The target is a GCN5 family acetyltransferase from Pseudomonadota.

Target sequence: MSIVQIRTATEQEARDVGARLRCFNYAAIGEYESQPVWLVARNGQGEVVGGLNSYVMMQWLSINVLWVAEEARGAGLGSRLLIDAEARARELGAHSACLDTFEWQAAPFYARHGYAEFGRLQDFPVGSFRLYMSKKL

Starting minibinder sequence: SDYFEALANALRAQGPDGEEFLAALERLREAYERGDREGAREALLDIMDFIDDEDFEDLIEHVFPDEEALQAFMQALYALYYEVNQ

Predicted structure:
Amino acid sequence: MSIVQIRTATEQEARDVGARLRCFNYAAIGEYESQPVWLVARNGQGEVVGGLNSYVMMQWLSINVLWVAEEARGAGLGSRLLIDAEARARELGAHSACLDTFEWQAAPFYARHGYAEFGRLQDFPVGSFRLYMSKKL
Amino acid sequence: SDYFEALANALRAQGPDGEEFLAALERLREAYERGDREGAREALLDIMDFIDDEDFEDLIEHVFPDEEALQAFMQALYALYYEVNQ
Repeated sequence: MSIVQIRTATEQEARDVGARLRCFNYAAIGEYESQPVWLVARNGQGEVVGGLNSYVMMQWLSINVLWVAEEARGAGLGSRLLIDAEARARELGAHSACLDTFEWQAAPFYARHGYAEFGRLQDFPVGSFRLYMSKKL
Repeated sequence: SDYFEALANALRAQGPDGEEFLAALERLREAYERGDREGAREALLDIMDFIDDEDFEDLIEHVFPDEEALQAFMQALYALYYEVNQ
């Protein structure tokens, strides 16, 4: 007698499940890869004072992190990181970019760079919101 | 040109912060006209630092008549940034 059981997965089992979904997607749209666009900025002492973590997949740049240390302000580092990531994403075939950001973060900064809000989640966290923004490259 | 002069006048009207931003724009123009790539890059970084600053939002609202004008300015900055960092 065959019984389907649901249990908490290991990390490897979760990765394997993800791989199966990816195979299903490959059948629908062809093979694709997630290509990292990782940038760091270091000061003259070699310390990391800013960075950008993102990836290109399905012709979209997804920005996960953009951060600049307060002491590193004064050289346009946030704009430089964003612009460089977008340029690299275009080289990797991206036609658009997207990100999310919290209410207390820098939505006006992204808006100045041509990002527009297309959605938000209320009470994420409770009492605040999370914005989703996109830009055509 | 006439466009630059209109922008300069709007910036001068915003007091010390506007004059500082204008000074960076003038350094960029002068460096670019004489082929000084490093000077142009340095001026662009100063301009981008203004753009990064949250307190700059009020200055932008008074200098650019609408979002289209701001984005046209940003597109020009992007083009220059790509050029000087080749």

Nothing here is measured in a lab: every structure is computed, and every effect is judged from a predicted interface.

## Step 1: Positions 67 and 81

Q: Do E67S and Y81E together make the starting design a weaker binder?

A: Yes, it is predicted to be much weaker. Both mutations lie in binder helix 5, where Glu67 only grazes target Ala111, while Tyr81 rests against target Arg80 and Ile83 and hydrogen-bonds to Asp84. The variant has no reliable docked structure. Replacing the ring with a negative charge near target Asp84 could be costly, but the two effects cannot be separated. Neither mutation is kept.

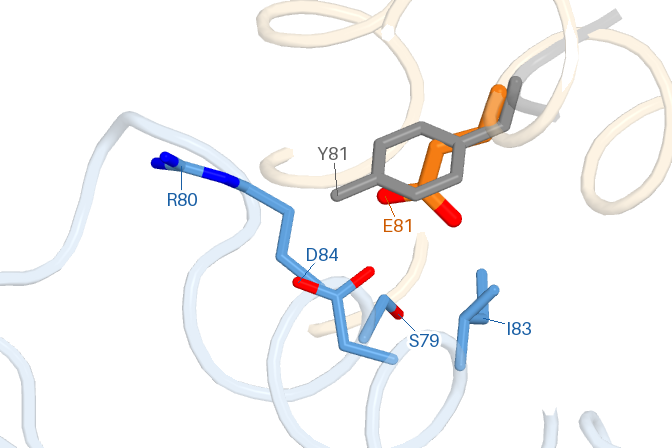
Y81E, overlaid on the earlier pose near target Ser79, Arg80, Ile83 and Asp84, with the old side chain gray, the new one orange and target residues blue. The close-ups each come from a single predicted structure, whose polar contacts are dashed; the discussion ignores those that don't recur across predictions.

## Step 2: Positions 48 and 53

Q: Do M48R and D53Y push affinity up or down?

A: Far down, according to the prediction. Met48, in binder helix 3, lies against target Ser79 and Ile83, and Asp53, in the following loop, only brushes target Arg112. The variant cannot be placed with confidence. Arginine may be unwelcome beside the hydrophobic target Ile83 and positive Arg80, though the new tyrosine could also be responsible. The starting design stays.

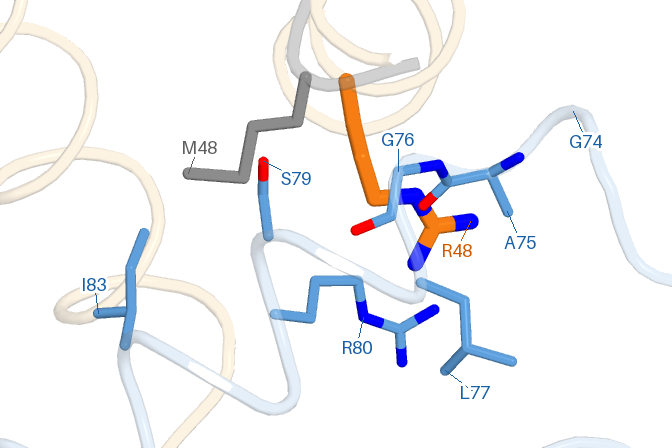
M48R, overlaid on the earlier pose near target Gly76, Ser79, Arg80 and Ile83.

## Step 3: Position 51

Q: How does I51V change affinity for the target?

A: It probably lowers it sharply, as the model no longer finds a convincing complex. Ile51, in binder helix 3, hydrogen-bonds to target Arg112 through its backbone. Valine is just one carbon smaller and has the same backbone, so the contacts do not explain the drop. The mutation is set aside.

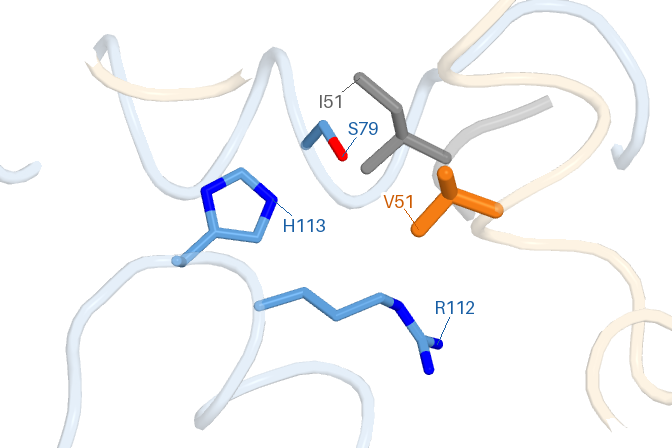
I51V near target Ser79, Arg112 and His113.

## Step 4: Positions 53, 57 and 81

Q: With D53Q, E57Q and Y81W, is binding increased, decreased or unchanged?

A: Predicted binding is greatly decreased, and the binder's placement becomes uncertain. Glu57, in binder helix 4, forms a salt bridge with target Arg112, and binder Asp53 lies at that arginine's edge. The glutamines remove both negative charges. Tryptophan, meanwhile, is bulkier than binder Tyr81 and lacks its hydroxyl for bonding to target Asp84. Any of these changes could matter, and all are dropped.

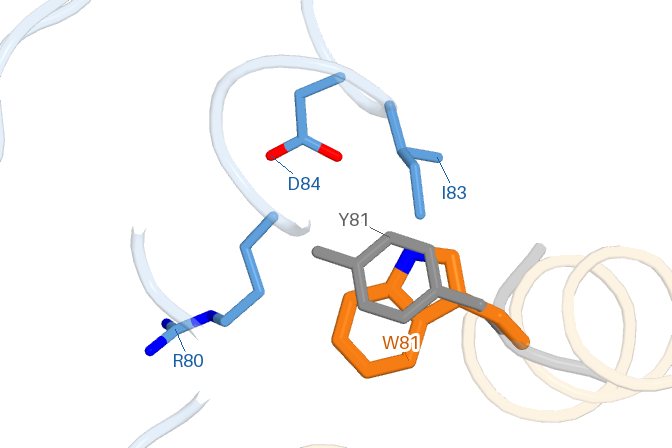
Y81W, overlaid on the earlier pose near target Arg80, Ile83 and Asp84.

## Step 5: Positions 48 and 57

Q: Do M48L and E57D make this a weaker binder?

A: Not weaker; it is predicted to be stronger. Binder Leu48 keeps methionine's contact with target Ser79, though here it loses Ile83. Binder Asp57 preserves the salt bridge to target Arg112, and binder Tyr81 now also leans against target Asp84. Both replacements keep their chemical character while being less flexible, which may help settle the interface, but neither can be credited alone. This becomes the best design so far.

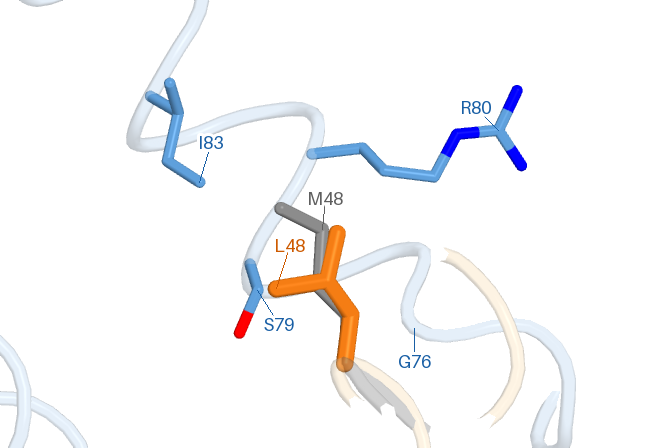
M48L near target Gly76, Ser79, Arg80 and Ile83.

## Step 6: Position 48

Q: Does L48K push affinity up or down?

A: Steeply down, in the prediction. Binder Leu48 sits against target Ser79, and with lysine there no dependable binding arrangement emerges. A positive charge probably suits this spot poorly, since it would be partly shielded from water and near target Arg80. The arginine variant of step 2 fits that reading. Leucine stays.

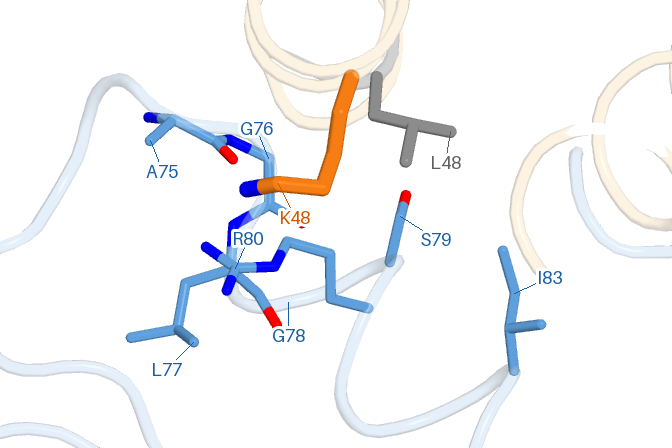
L48K, overlaid on the earlier pose near target Gly76, Ser79, Arg80 and Ile83.

## Step 7: Position 74

Q: How does M74Y change affinity for the target?

A: It probably lowers it a great deal. Met74, in binder helix 5, nestles against target His113, whereas the tyrosine variant cannot be docked reliably. A flexible methionine may fit a space that a rigid ring with a polar tip cannot. Methionine stays.

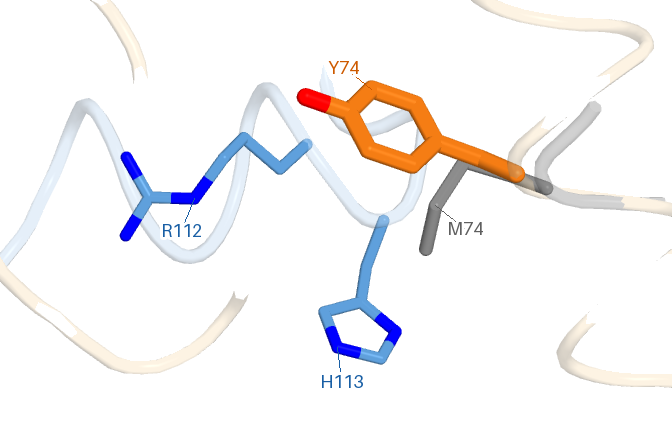
M74Y near target Arg112 and His113.

## Step 8: Position 51

Q: With I51V made on the design carrying Leu48 and Asp57, is binding increased, decreased or unchanged?

A: Predicted binding is increased. Binder Val51 keeps the backbone hydrogen bond to target Arg112 and now also presses against it. The backbone of binder Asp53 gains a hydrogen bond to that arginine, while binder Ile60 loses touch with it. The smaller side chain may let the arginine settle closer to the end of binder helix 3. The same mutation fares badly in step 3, so its effect appears to depend on the surrounding sequence. Val51 joins the best design so far.

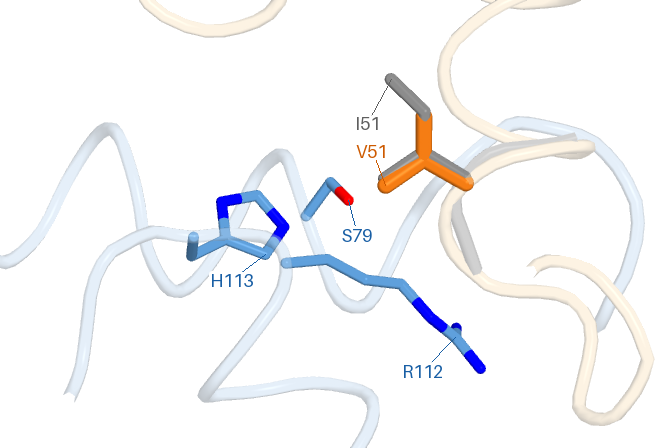
I51V near target Ser79, Arg112 and His113.

## Step 9: Position 45

Q: Does L45Y make this a weaker binder?

A: No, the prediction is for a stronger one. Leu45, in binder helix 3, touches target Arg80 at this stage, and tyrosine reaches both Arg80 and Ala75. An aromatic ring offers a broad face to an arginine side chain, which may account for the gain. Tyr45 is carried forward.

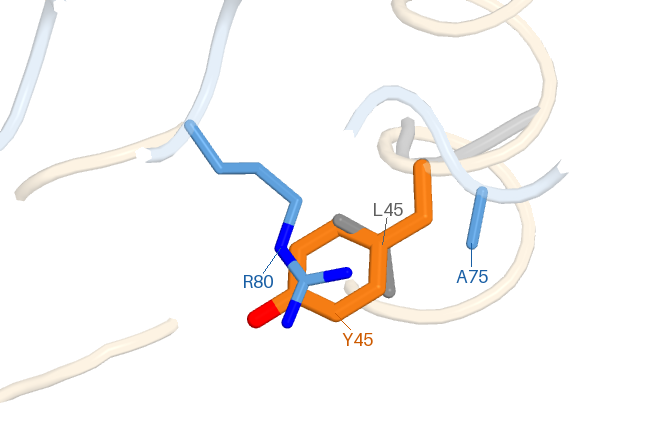
L45Y near target Ala75 and Arg80.

## Step 10: Position 82

Q: Does Y82V push affinity up or down?

A: Down, by the model's estimate. Tyr82, in binder helix 5, covers target Ile83 and Ala87 and hydrogen-bonds to Arg90. Valine only skims target Ala87. Binder Tyr78 also changes partners, gaining hydrogen bonds to target Arg90 and the Ala87 backbone but losing its hold on Glu86 and His113. The large ring at 82 seems both to make its own contacts and to keep its neighbour in place, and it is retained.

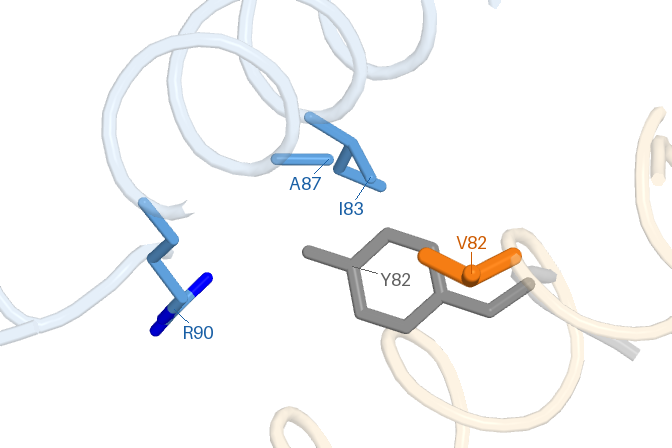
Y82V near target Ile83, Ala87 and Arg90.

## Step 11: Positions 48, 57 and 82

Q: How do L48F, D57E and Y82R change affinity for the target?

A: They probably lower it. Binder Leu48 by now touches target Ser79 and Ile83, and phenylalanine adds Gly76. Binder Glu57 keeps the salt bridge to target Arg112 and also lies along it. Binder Arg82, however, gives up tyrosine's contacts and brings a positive charge close to target Arg90, while binder Tyr78 loses its hydrogen bonds to target Glu86 and Lys135. Repulsion is a plausible cause, though this step does not isolate it. None of the mutations is kept.

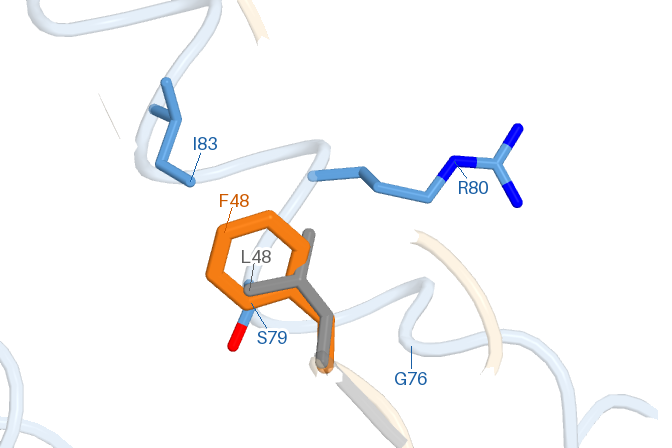
L48F near target Gly76, Ser79, Arg80 and Ile83.

## Step 12: Positions 58, 60 and 67

Q: With D58E, I60F and E67Q, is binding increased, decreased or unchanged?

A: Increased, the model predicts. In binder helix 4, position 58 has no lasting target contact with either residue, but Phe60 reaches target Arg112, which Ile60 no longer does. In binder helix 5, Gln67 hydrogen-bonds to the backbone of target Ala111, plausibly because an amide can donate a hydrogen where glutamate cannot.

Nearby, binder Val51 gains contact with target His113, binder Asp57 with target Pro108, and binder Leu70 with target Arg112, while binder Asp53 and Phe56 let go of that arginine. The gain belongs to the mutations as a group, and all three enter the best design so far.

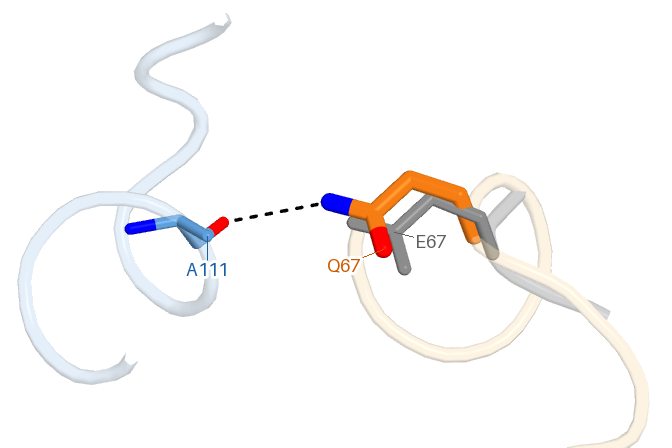
E67Q near target Ala111.

## Step 13: Position 52

Q: Does D52N make this a weaker binder?

A: Yes, far weaker in the prediction. Asp52, at the end of binder helix 3, hydrogen-bonds to the backbone of target Leu77, Gly78 and Ser79, and to the Ser79 side chain. These residues begin a target helix, whose exposed NH groups and partial positive charge suit a carboxylate.

Asparagine keeps the bonds to target Ser79 and adds one to the Gly76 backbone, as does the backbone of binder Tyr45, but the bonds to target Leu77 and Gly78 disappear. The two side chains have nearly the same shape, so the charged cap on the helix is probably what matters. Aspartate stays.

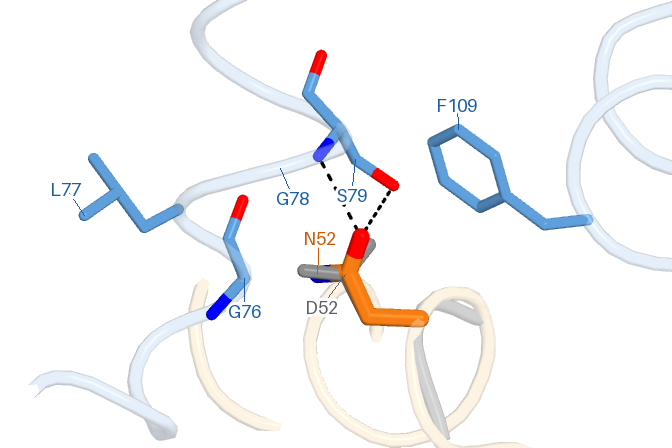
D52N near target Gly76, Leu77, Gly78, Ser79 and Phe109.

## Step 14: Position 48

Q: Does L48F on its own push affinity up or down?

A: Neither direction, it seems: predicted affinity is about the same. Binder Phe48 touches target Ser79 and Ile83, just as leucine does. Binder Tyr78 loses its bond to target Glu86, and binder Tyr82 its contact with target Ala87, at no evident net cost. The site appears to tolerate a larger hydrophobic group without rewarding it, so leucine stays.

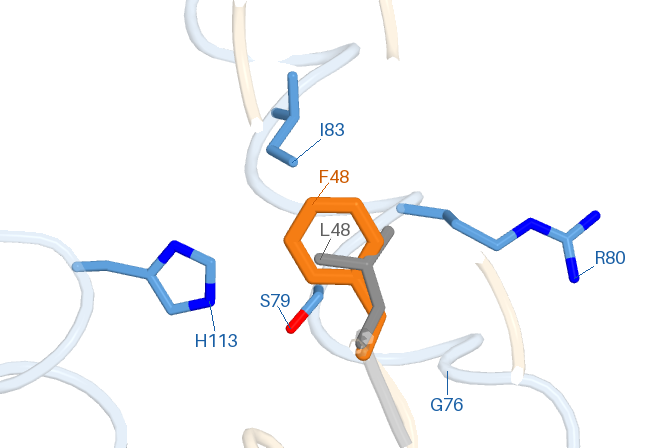
L48F near target Gly76, Ser79, Arg80, Ile83 and His113.

## Step 15: Positions 45, 51 and 81

Q: How do Y45I, V51I and Y81E change affinity for the target?

A: They probably lower it severely. Binder Ile45 touches target Ala75 in place of Arg80. Binder Ile51 keeps the backbone bond to target Arg112 and the contact with His113, but no longer presses against the arginine. Binder Glu81 retains only target Ile83, losing Arg80 and Asp84. Binder Tyr78 also loses its bond to target Glu86, and binder Tyr82 slips off target Ile83.

Stripping both rings from target Arg80 may explain much of the loss, although no single mutation can be blamed. All are discarded.

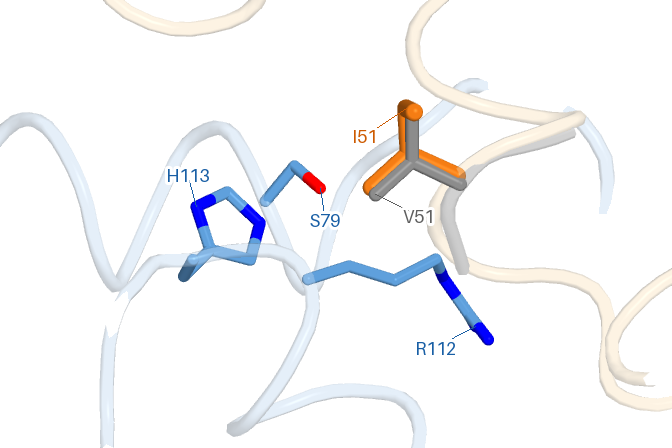
V51I near target Ser79, Arg112 and His113.

## Step 16: Position 45

Q: With Y45L, is binding increased, decreased or unchanged?

A: Predicted binding is decreased. Both tyrosine and leucine at binder position 45 touch target Arg80, but in the leucine variant binder Arg41 comes close to that like-charged residue. The ring may pair better with target Arg80 and help keep the charges apart. This agrees with step 9, and tyrosine stays.

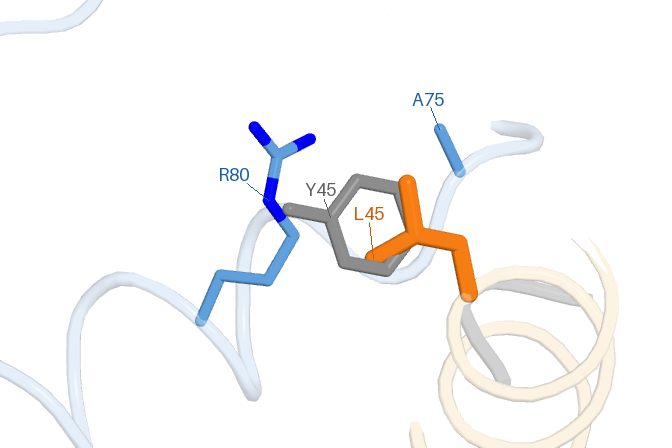
Y45L near target Ala75 and Arg80.

## The resulting design

The best design overall comes from step 12 and carries L45Y, M48L, I51V, E57D, D58E, I60F and E67Q. Its interface is modelled with confidence, and it is predicted to bind far better than the starting design.

Final sequence: SDYFEALANALRAQGPDGEEFLAALERLREAYERGDREGAREALYDILDFVDDEDFDELFEHVFPDQEALQAFMQALYALYYEVNQ

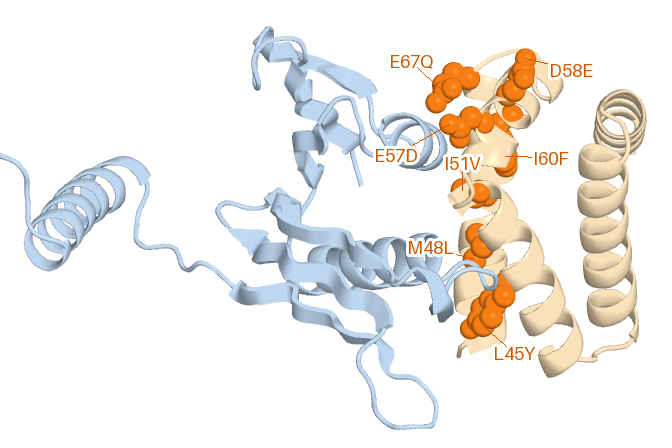
The final complex, with the target pale blue, the binder pale orange and side chains that differ from the start as orange spheres.

## What the predictions favor

At the start of the target helix that begins with Leu77, the predictions favor an aspartate cap at binder position 52, with binder Asp49 bonding to the target's preceding loop. Along that helix they favor an uncharged, hydrophobic side chain at binder position 48, either leucine or phenylalanine, and tyrosines at 45 and 82, facing target Arg80 and Arg90 respectively. Binder Tyr81 covers target Arg80, Ile83 and Asp84, and every variant replacing it scores poorly, though always alongside other mutations. Binder Tyr78, never mutated, links target Ile83, Glu86, His113 and Lys135.

Around target Arg112 and His113, the favored binder has an acid at 57, a flexible methionine at 74 and, depending on context, a compact valine at 51. Binder Gln67 and Gln71 bond to the target backbone here, and binder Phe60 flanks the arginine, although their individual contributions are untested.

The predictions argue against neutralizing binder position 52, placing a positive charge at 48, putting tyrosine at 74, or trading the rings at 45 and 82 for smaller aliphatic groups. With less certainty, they also discourage a negative charge at 81 and a positive one at 82, each of which would face a like charge on the target.